Minibinder variants against a WbqC family protein

The target is a WbqC family protein from Pseudomonadota: MKVAIMQPYFMPYAGYFRLFAAADLFVALDCVQFPRRGWVHRNRFTDANGEAQWLTISLKKGDRDTTRICDLRFQDNAKMMLLEETRRFSALKCIGETHSDLADLLFDLGNDPTDYLISTLTKMAGILGLHRPVIRSSALNIDPQFKAQQRIIEIATRVGATGYINAPGGKDLYDEAAFKKAGLTLDFLPDYRGGFASILERVIDNGPNLIAAEIHKNLLA

The starting minibinder, which serves as the first reference: MRKRLKFDLDSPEDMGVLSTLFGDSVDELFDFIDEINGGTSSSELVLEEGSPEMEELYRRFIL

Modelled complex:
């Protein structure tokens, strides 16, 4: 049983879904610090002028920089803000009329940002033909003394994994001997040759079948 | 020959790799990267295997 462990991203690039294709279980890594300069709560979409601009989910301001992803809360008006902000983007401005199923997925925020991110990832993966269980790392109650790759090893062990897979960029930062000692294979996806446009924009513009084929192409070495 | 680790901070894939490993102190990681790049924001992190900067990364964020 192979596990992928990754922060839940808002409508990520197509290559992100290679983790869903290559793993048996996806663990949404929400027990770590929220990276404000990251991609958890935002992505770039193409505006009316053809330029990439941020679309950001409105979150309540945390008290400190140590706010975890699982601790995030929506602003009271987050849905209204998202509805308004999507009007700036060519693929999204008429989404309710042109792609009502994707609009329903995008605007169904609920109460909890992590649940929303997992729901949108799961449903988008399903549209791409990728059906994998998703769990939250915060639900595992990992001892906070475990950091970096030791936390990854602990998560993988707790879910009964025999292997871990991630994107290739950090393979030299991992200690393969530590994974082997824990009874885990350490695998990496091949180099990603695709673009970083949001899956939502790509599916709207090109249809899900083309993007699914692209994802499978980028699994091959 | 020693390898160079290269991360594009404007890549959501590379940012995911870094955030997964260093997720306990991601803001401190960004400060460290800015420090390595001479105090100016850069879209690139380059670390030489065995360099003092690589050893400092391990000391501050992994060990």
């Amino acid at each position: 049983m192979k596990v992928a462990i990754m922060q839940p991203y808002f409508m990520p690039y197509a290559g992100y879904f290679r983790l869903f294709a290559a793993a048996d279980l996806f663990v949404a890594l929400d027990c770590v610090q929220f990276p404000r300069r990251g991609w958890v709560h935002r992505n770039r979409f193409t505006d009316a002028n053809g330029e990439a601009q941020w679309l950001t989910i409105s979150l309540k301001k945390g008290d400190r920089d140590t706010t975890r992803i699982c601790d995030l809360r929506f602003q009271d008006n987050a849905k209204m803000m998202l509805l308004e902000e999507t009007r700036r983007f060519s693929a999204l401005k008429c989404i309710g009329e042109t792609h009502s199923d994707l609009a329903d997925l995008l605007f169904d925020l609920g109460n909890d940002p992590t649940d929303y991110l997992i729901s949108t990832l799961t449903k988008m993966a399903g549209i791409l033909g990728l059906h994998r269980p998703v769990i939250r790392s915060s639900a595992l109650n990992i001892d906070p003394q475990f950091k970096a790759q030791q936390r990854i090893i602990e998560i993988a062990t707790r879910v009964g994994a025999t292997g871990y897979i991630n994107a290739p960029g950090g393979k030299d930062l991992y200690d393969e001997a530590a994974f082997k000692k824990a009874g885990l294979t350490l695998d990496f996806l091949p180099d990603y040759r695709g673009g970083f446009a949001s899956i939502l924009e790509r599916v709207i513009d090109n249809g899900p079948n083309l993007i699914a084929a692209e994802i499978h192409k980028n699994l091959l070495a | 020959m020693r390898k160079r680790l290269k991360f594009d901070l404007d890549s959501p894939e590379d940012m995911g790799v870094l955030s997964t490993l260093f997720g306990d102190s991601v803001d401190e990681l960004f400060d460290f990267i800015d420090e390595i790049n001479g105090g100016t924001s850069s879209s690139e992190l380059v670390l030489e295997e065995g360099s003092p900067e690589m050893e400092e990364l391990y000391r501050r964020f992994i060990l």

All structures and binding effects described here are computed predictions, not measurements.

P12V is predicted to render the binder less potent than the reference. In the binder's first helix, P12 rests against target Y13, W39 and F196, and its backbone hydrogen-bonds to target Y9. Valine touches all four but loses the hydrogen bond, which suggests that proline helps position the backbone.

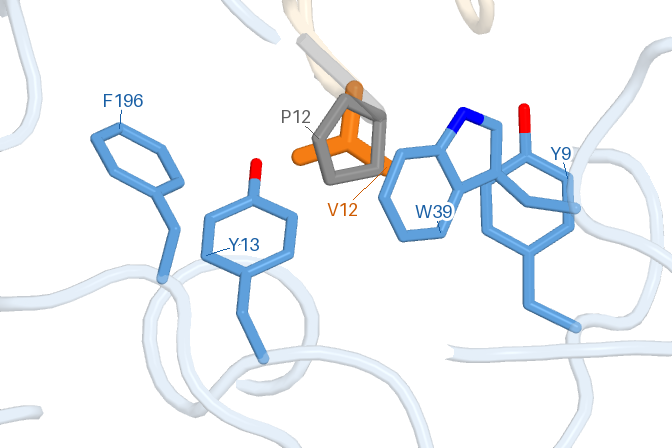
P12V beside target Y9, Y13, W39 and F196, with the old side chain gray, the new one orange and target residues blue. Here and below, any dashes link polar atoms that lie close in one sampled model; only those that persist from model to model count as bonds in the text.

On this prediction, P12L/D34E would make binding much weaker. Leucine also lacks the bond to target Y9, and it trades target F196 for the target's own P12. In the binder's second helix, E34 loses the salt bridge that aspartate makes with target R37. This variant cannot separate the two effects.

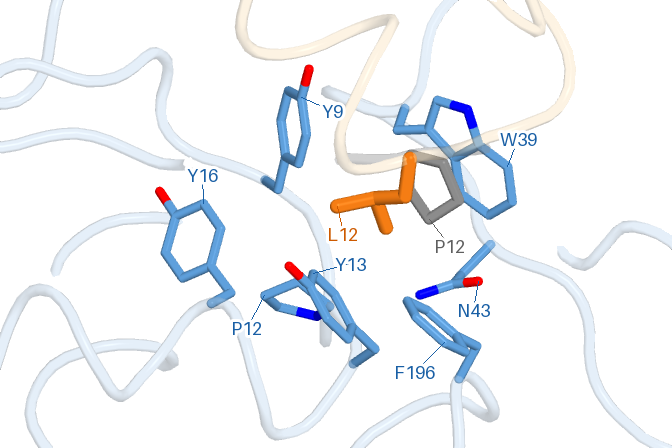
P12L with target Y9, P12, Y13, W39 and F196.

The modelled complex with F7Y/D24L is likely tighter than with the reference. On the binder's first strand, Y7 stays against target G169 and L173 and adds a hydrogen bond to the G169 backbone. In the loop between the first two helices, L24 gives up a salt bridge to target R151 and lies against target V32, K147 and R151, whose nonpolar portions plausibly suit leucine. Either mutation could be responsible, and both enter the new reference.

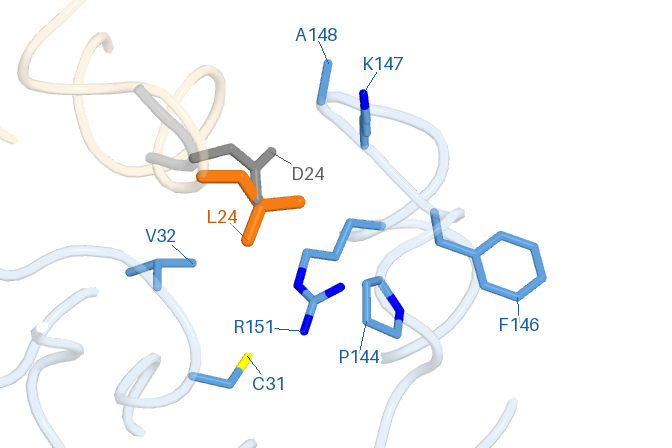
D24L with target V32, K147 and R151.

The predicted verdict on D31W is essentially unchanged binding. D31, in the binder's second helix, forms a salt bridge with target R64, whereas tryptophan finds no lasting contact. That bridge appears dispensable, and the reference stays as it is.

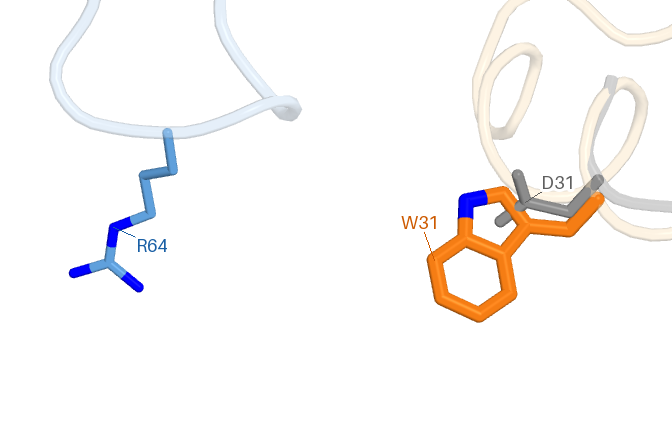
D31W with target R64.

G23E may render the binder less potent, according to the prediction. Glutamate at this loop position gains a salt bridge to target R151 and a hydrogen bond to the backbone of target A148. However, glycine's backbone-to-backbone bond with target Q33 disappears, and binder L24 leaves target V32. The added contacts seem not to repay the disturbance to the loop.

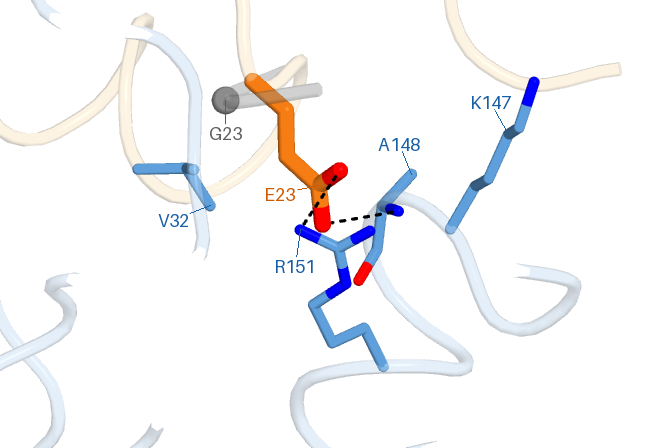
G23E with target V32, K147, A148 and R151.

As computed, V26I/F30Y would make little difference to binding, and it is not carried forward. Both second-helix residues keep their roles: I26 touches target Q33 and P35 and retains the backbone bond to Q33, while Y30 lies against target R37. Binder D27 and D31 lose their salt bridges to target R64 with no evident net cost.

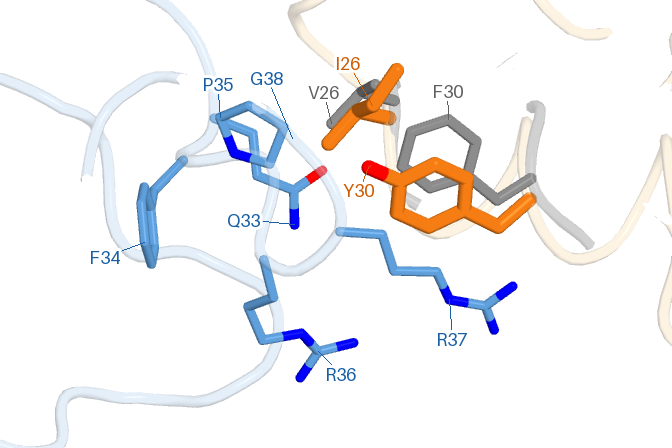
V26I/F30Y with target Q33, P35 and R37.

The complex with P12Y is predicted to be far looser than with the reference. Tyrosine keeps proline's aromatic neighbors and adds a hydrogen bond to target N43, but the backbone bond to target Y9 is again missing. All three replacements share that loss, and the variants with larger side chains fare worse, suggesting a site with little spare room.

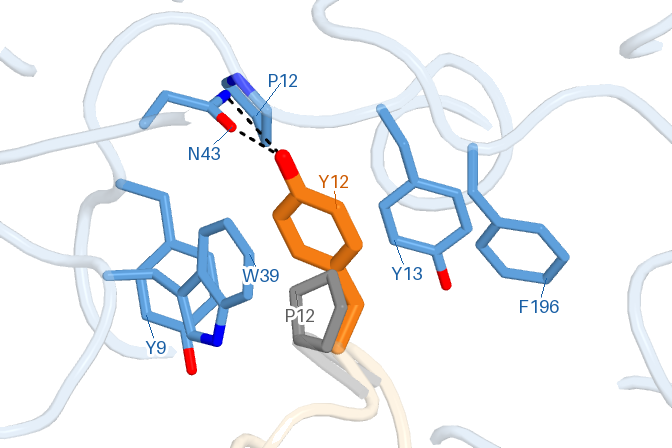
P12Y with target Y9, Y13, W39, N43 and F196.

For L18D, the computed verdict is greatly reduced binding. L18, in the binder's first helix, only grazes target L173, and the variant cannot be placed reliably on the target, so contacts offer no explanation. One possibility is that a charge here disrupts the binder's own hydrophobic packing.

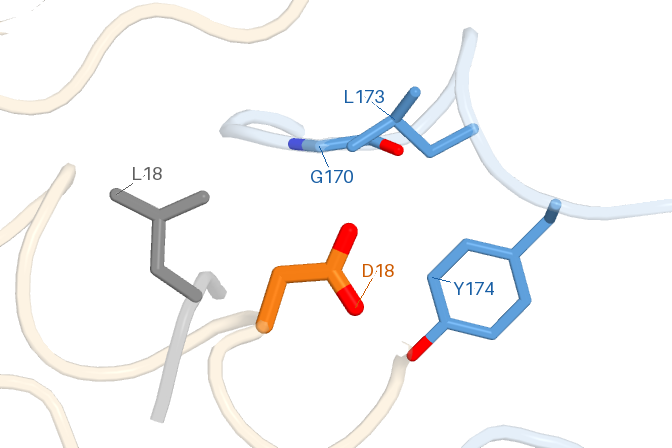
L18D with target G170, L173 and Y174.

L21P is expected to leave the binder far less potent. Late in the first helix, L21 nestles among target A148, Q149, L173 and Y174. Proline reaches only L173, and binder L24 loses target V32 and K147. Proline lacks the amide hydrogen needed at this point in a helix, so it probably distorts the backbone as well as underfilling the site.

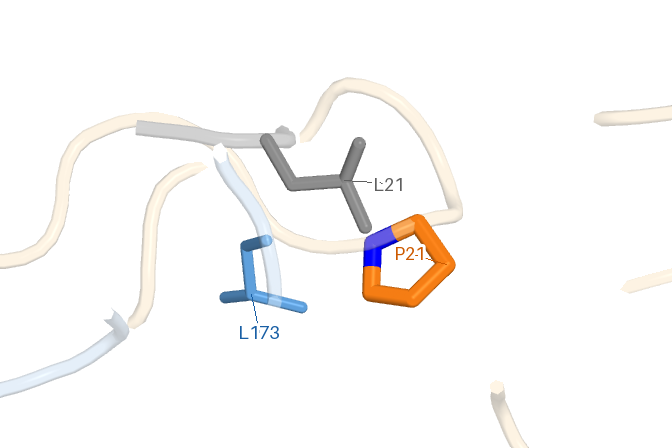
L21P with target L173, the old binder superimposed on the new pose.

On this prediction, G16L/D34Y would weaken binding. In the first helix, leucine reaches target M6, Y13, Y16 and A167, and its backbone bonds to target N166 in place of Y9. Binder P12 also loses its bond to Y9, while Y34 gives up the salt bridge to target R37. Bulk at position 16 may shift the helix, though neither mutation is tested alone.

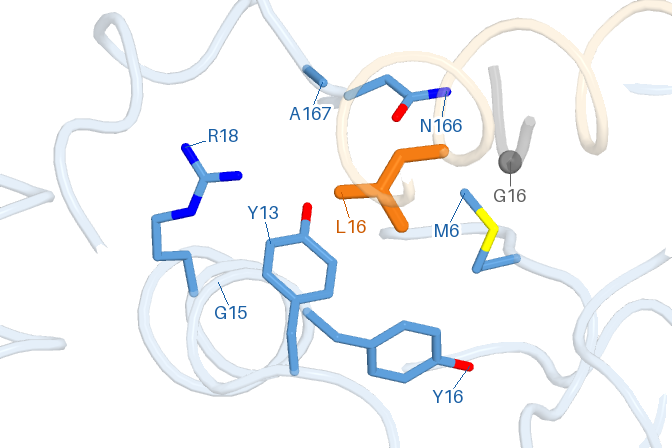
G16L with target M6, Y13, Y16, N166 and A167.

The binder bearing D27N likely forms a tighter complex than the reference, as modelled. Early in the second helix, D27 pairs with target R64 but sits near the like charge of target D65. Asparagine keeps the backbone bond to target Q33 and adds hydrogen bonds to Q33 and the backbones of target F34, R36 and R64. Its neutral amide probably helps by removing repulsion and donating bonds that aspartate cannot. D27N joins F7Y/D24L in the reference.

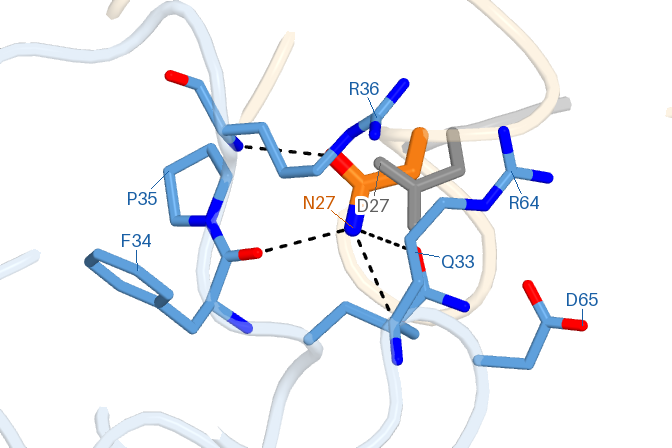
D27N with target Q33, F34, R36, R64 and D65.

The verdict on G23N is about the same predicted binding, so glycine stays. Asparagine adds contacts with target V32 and R151 and a hydrogen bond to the backbone of target A148. Unlike glutamate, it preserves the backbone bond to target Q33, which may be why the loop tolerates it.

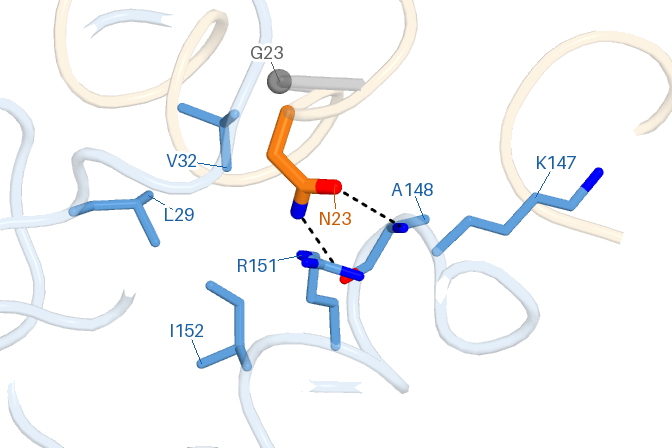
G23N with target V32, A148 and R151.

G23A/V26Y may lower the binder's predicted potency. Both positions keep their backbone bonds to target Q33, A23 gains target V32, and Y26 remains against target P35. Nearby, binder S19 loses its backbone bond to target Q7, and binder N27 and F30 lose packing against target R36 and P35, respectively. Added bulk at either position could be unsettling its neighbors.

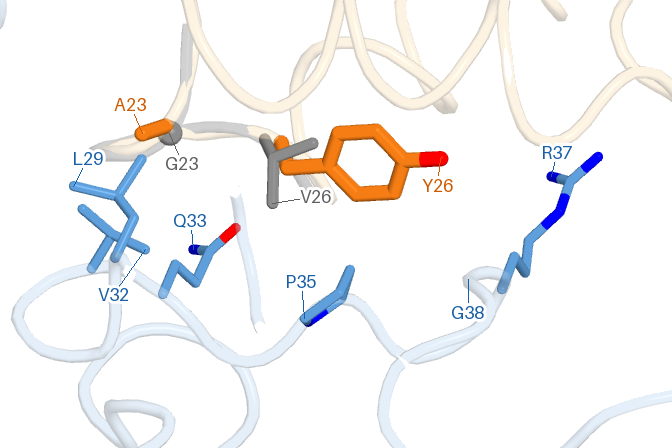
G23A/V26Y with target V32, Q33 and P35.

By this prediction, L18A/E28D would make binding weaker. A18 has no stable target contact, and D28, in the second helix, exchanges a hydrogen bond to target Q33 for a salt bridge to target R64. Binder K3 and L5 lose interactions with target D172, and binder Y7 loses its bond to target G169. A supporting role for L18 would fit both this result and L18D, but E28D may contribute.

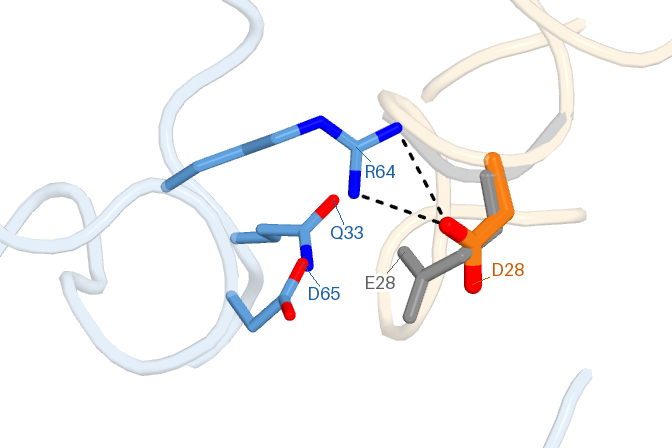
E28D with target Q33, R64 and D65.

The modelled complex with T20S is likely about as tight as with the reference. In the first helix, threonine touches target L29, whereas serine touches target M6 and hydrogen-bonds to target N166. The exchange looks even, and threonine is retained.

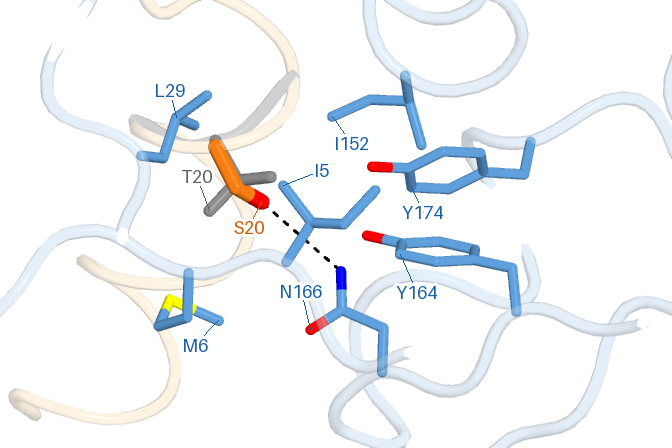
T20S with target M6, L29 and N166.

The computed verdict on D34T is little change in binding, and it is not adopted. Threonine loses the salt bridge to target R37, while the backbone of binder S42 picks up a bond to that arginine. The bridge seems replaceable, which points toward P12L and G16L as the likelier liabilities in the earlier pairs.

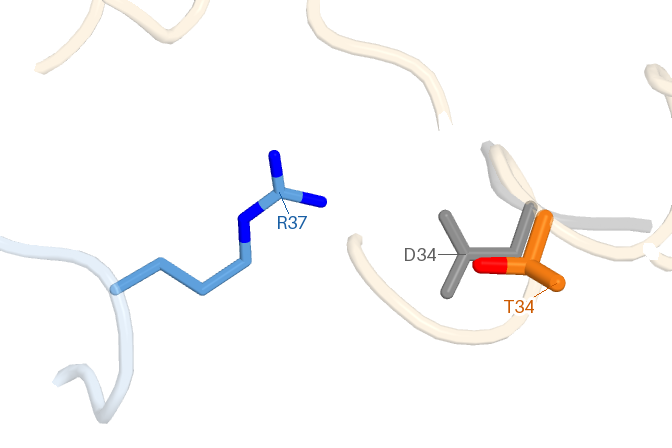
D34T with target R37.

L21F is predicted to render the binder more potent than the reference. Phenylalanine meets the same target residues as leucine, A148, Q149, L173 and Y174, and its larger ring probably fills the site better. Elsewhere, binder L5 regains target L173 and binder T20 bonds to target Q7, although salt bridges to target D172 and R44 are lost. The mutation is carried forward.

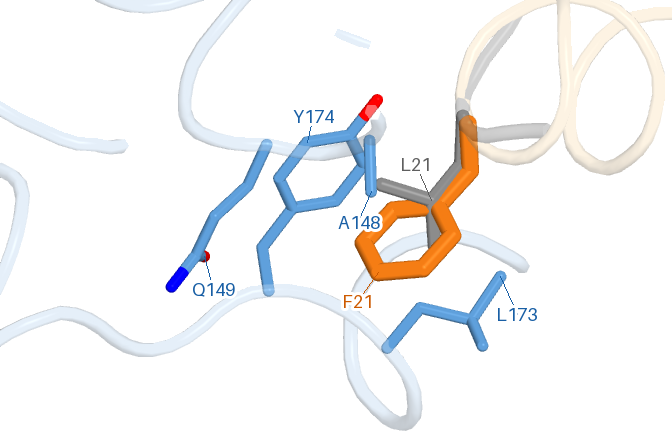
L21F with target A148, Q149, L173 and Y174.

The best design overall is F7Y/L21F/D24L/D27N, which has a confidently modelled interface and far better predicted binding than the start: MRKRLKYDLDSPEDMGVLSTFFGLSVNELFDFIDEINGGTSSSELVLEEGSPEMEELYRRFIL

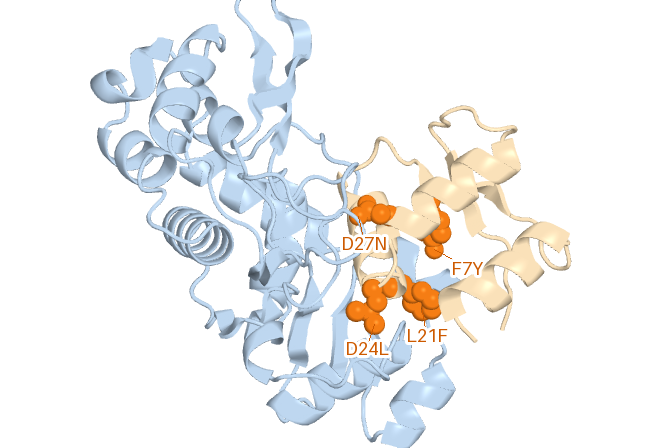
The whole final complex, with the target pale blue, the binder pale orange and the side chains of F7Y/L21F/D24L/D27N as orange spheres.

Against this target, the predictions favor a first helix that stays close to target Y9, with proline at binder position 12 against the target's aromatic cluster and probably glycine at 16. Binder position 21 does best with a large hydrophobic side chain, phenylalanine, beside target L173 and Y174, and leucine is preferred at 18 despite its slight contact. At binder position 27, a neutral amide suits the target backbone around F34 and R36 better than an acid near target D65. Tyrosine at 7 and leucine at 24 are favored as a pair, and position 23 accepts glycine or asparagine, both of which keep the backbone bond to target Q33.

The predictions disfavor replacing binder P12, putting aspartate at 18, proline at 21 or glutamate at 23, and enlarging 23 and 26 together. The salt bridges from binder positions 31 and 34 appear to matter little. Extra side-chain contacts do not appear to pay when they cost the backbone hydrogen bonds to target Y9 or Q33.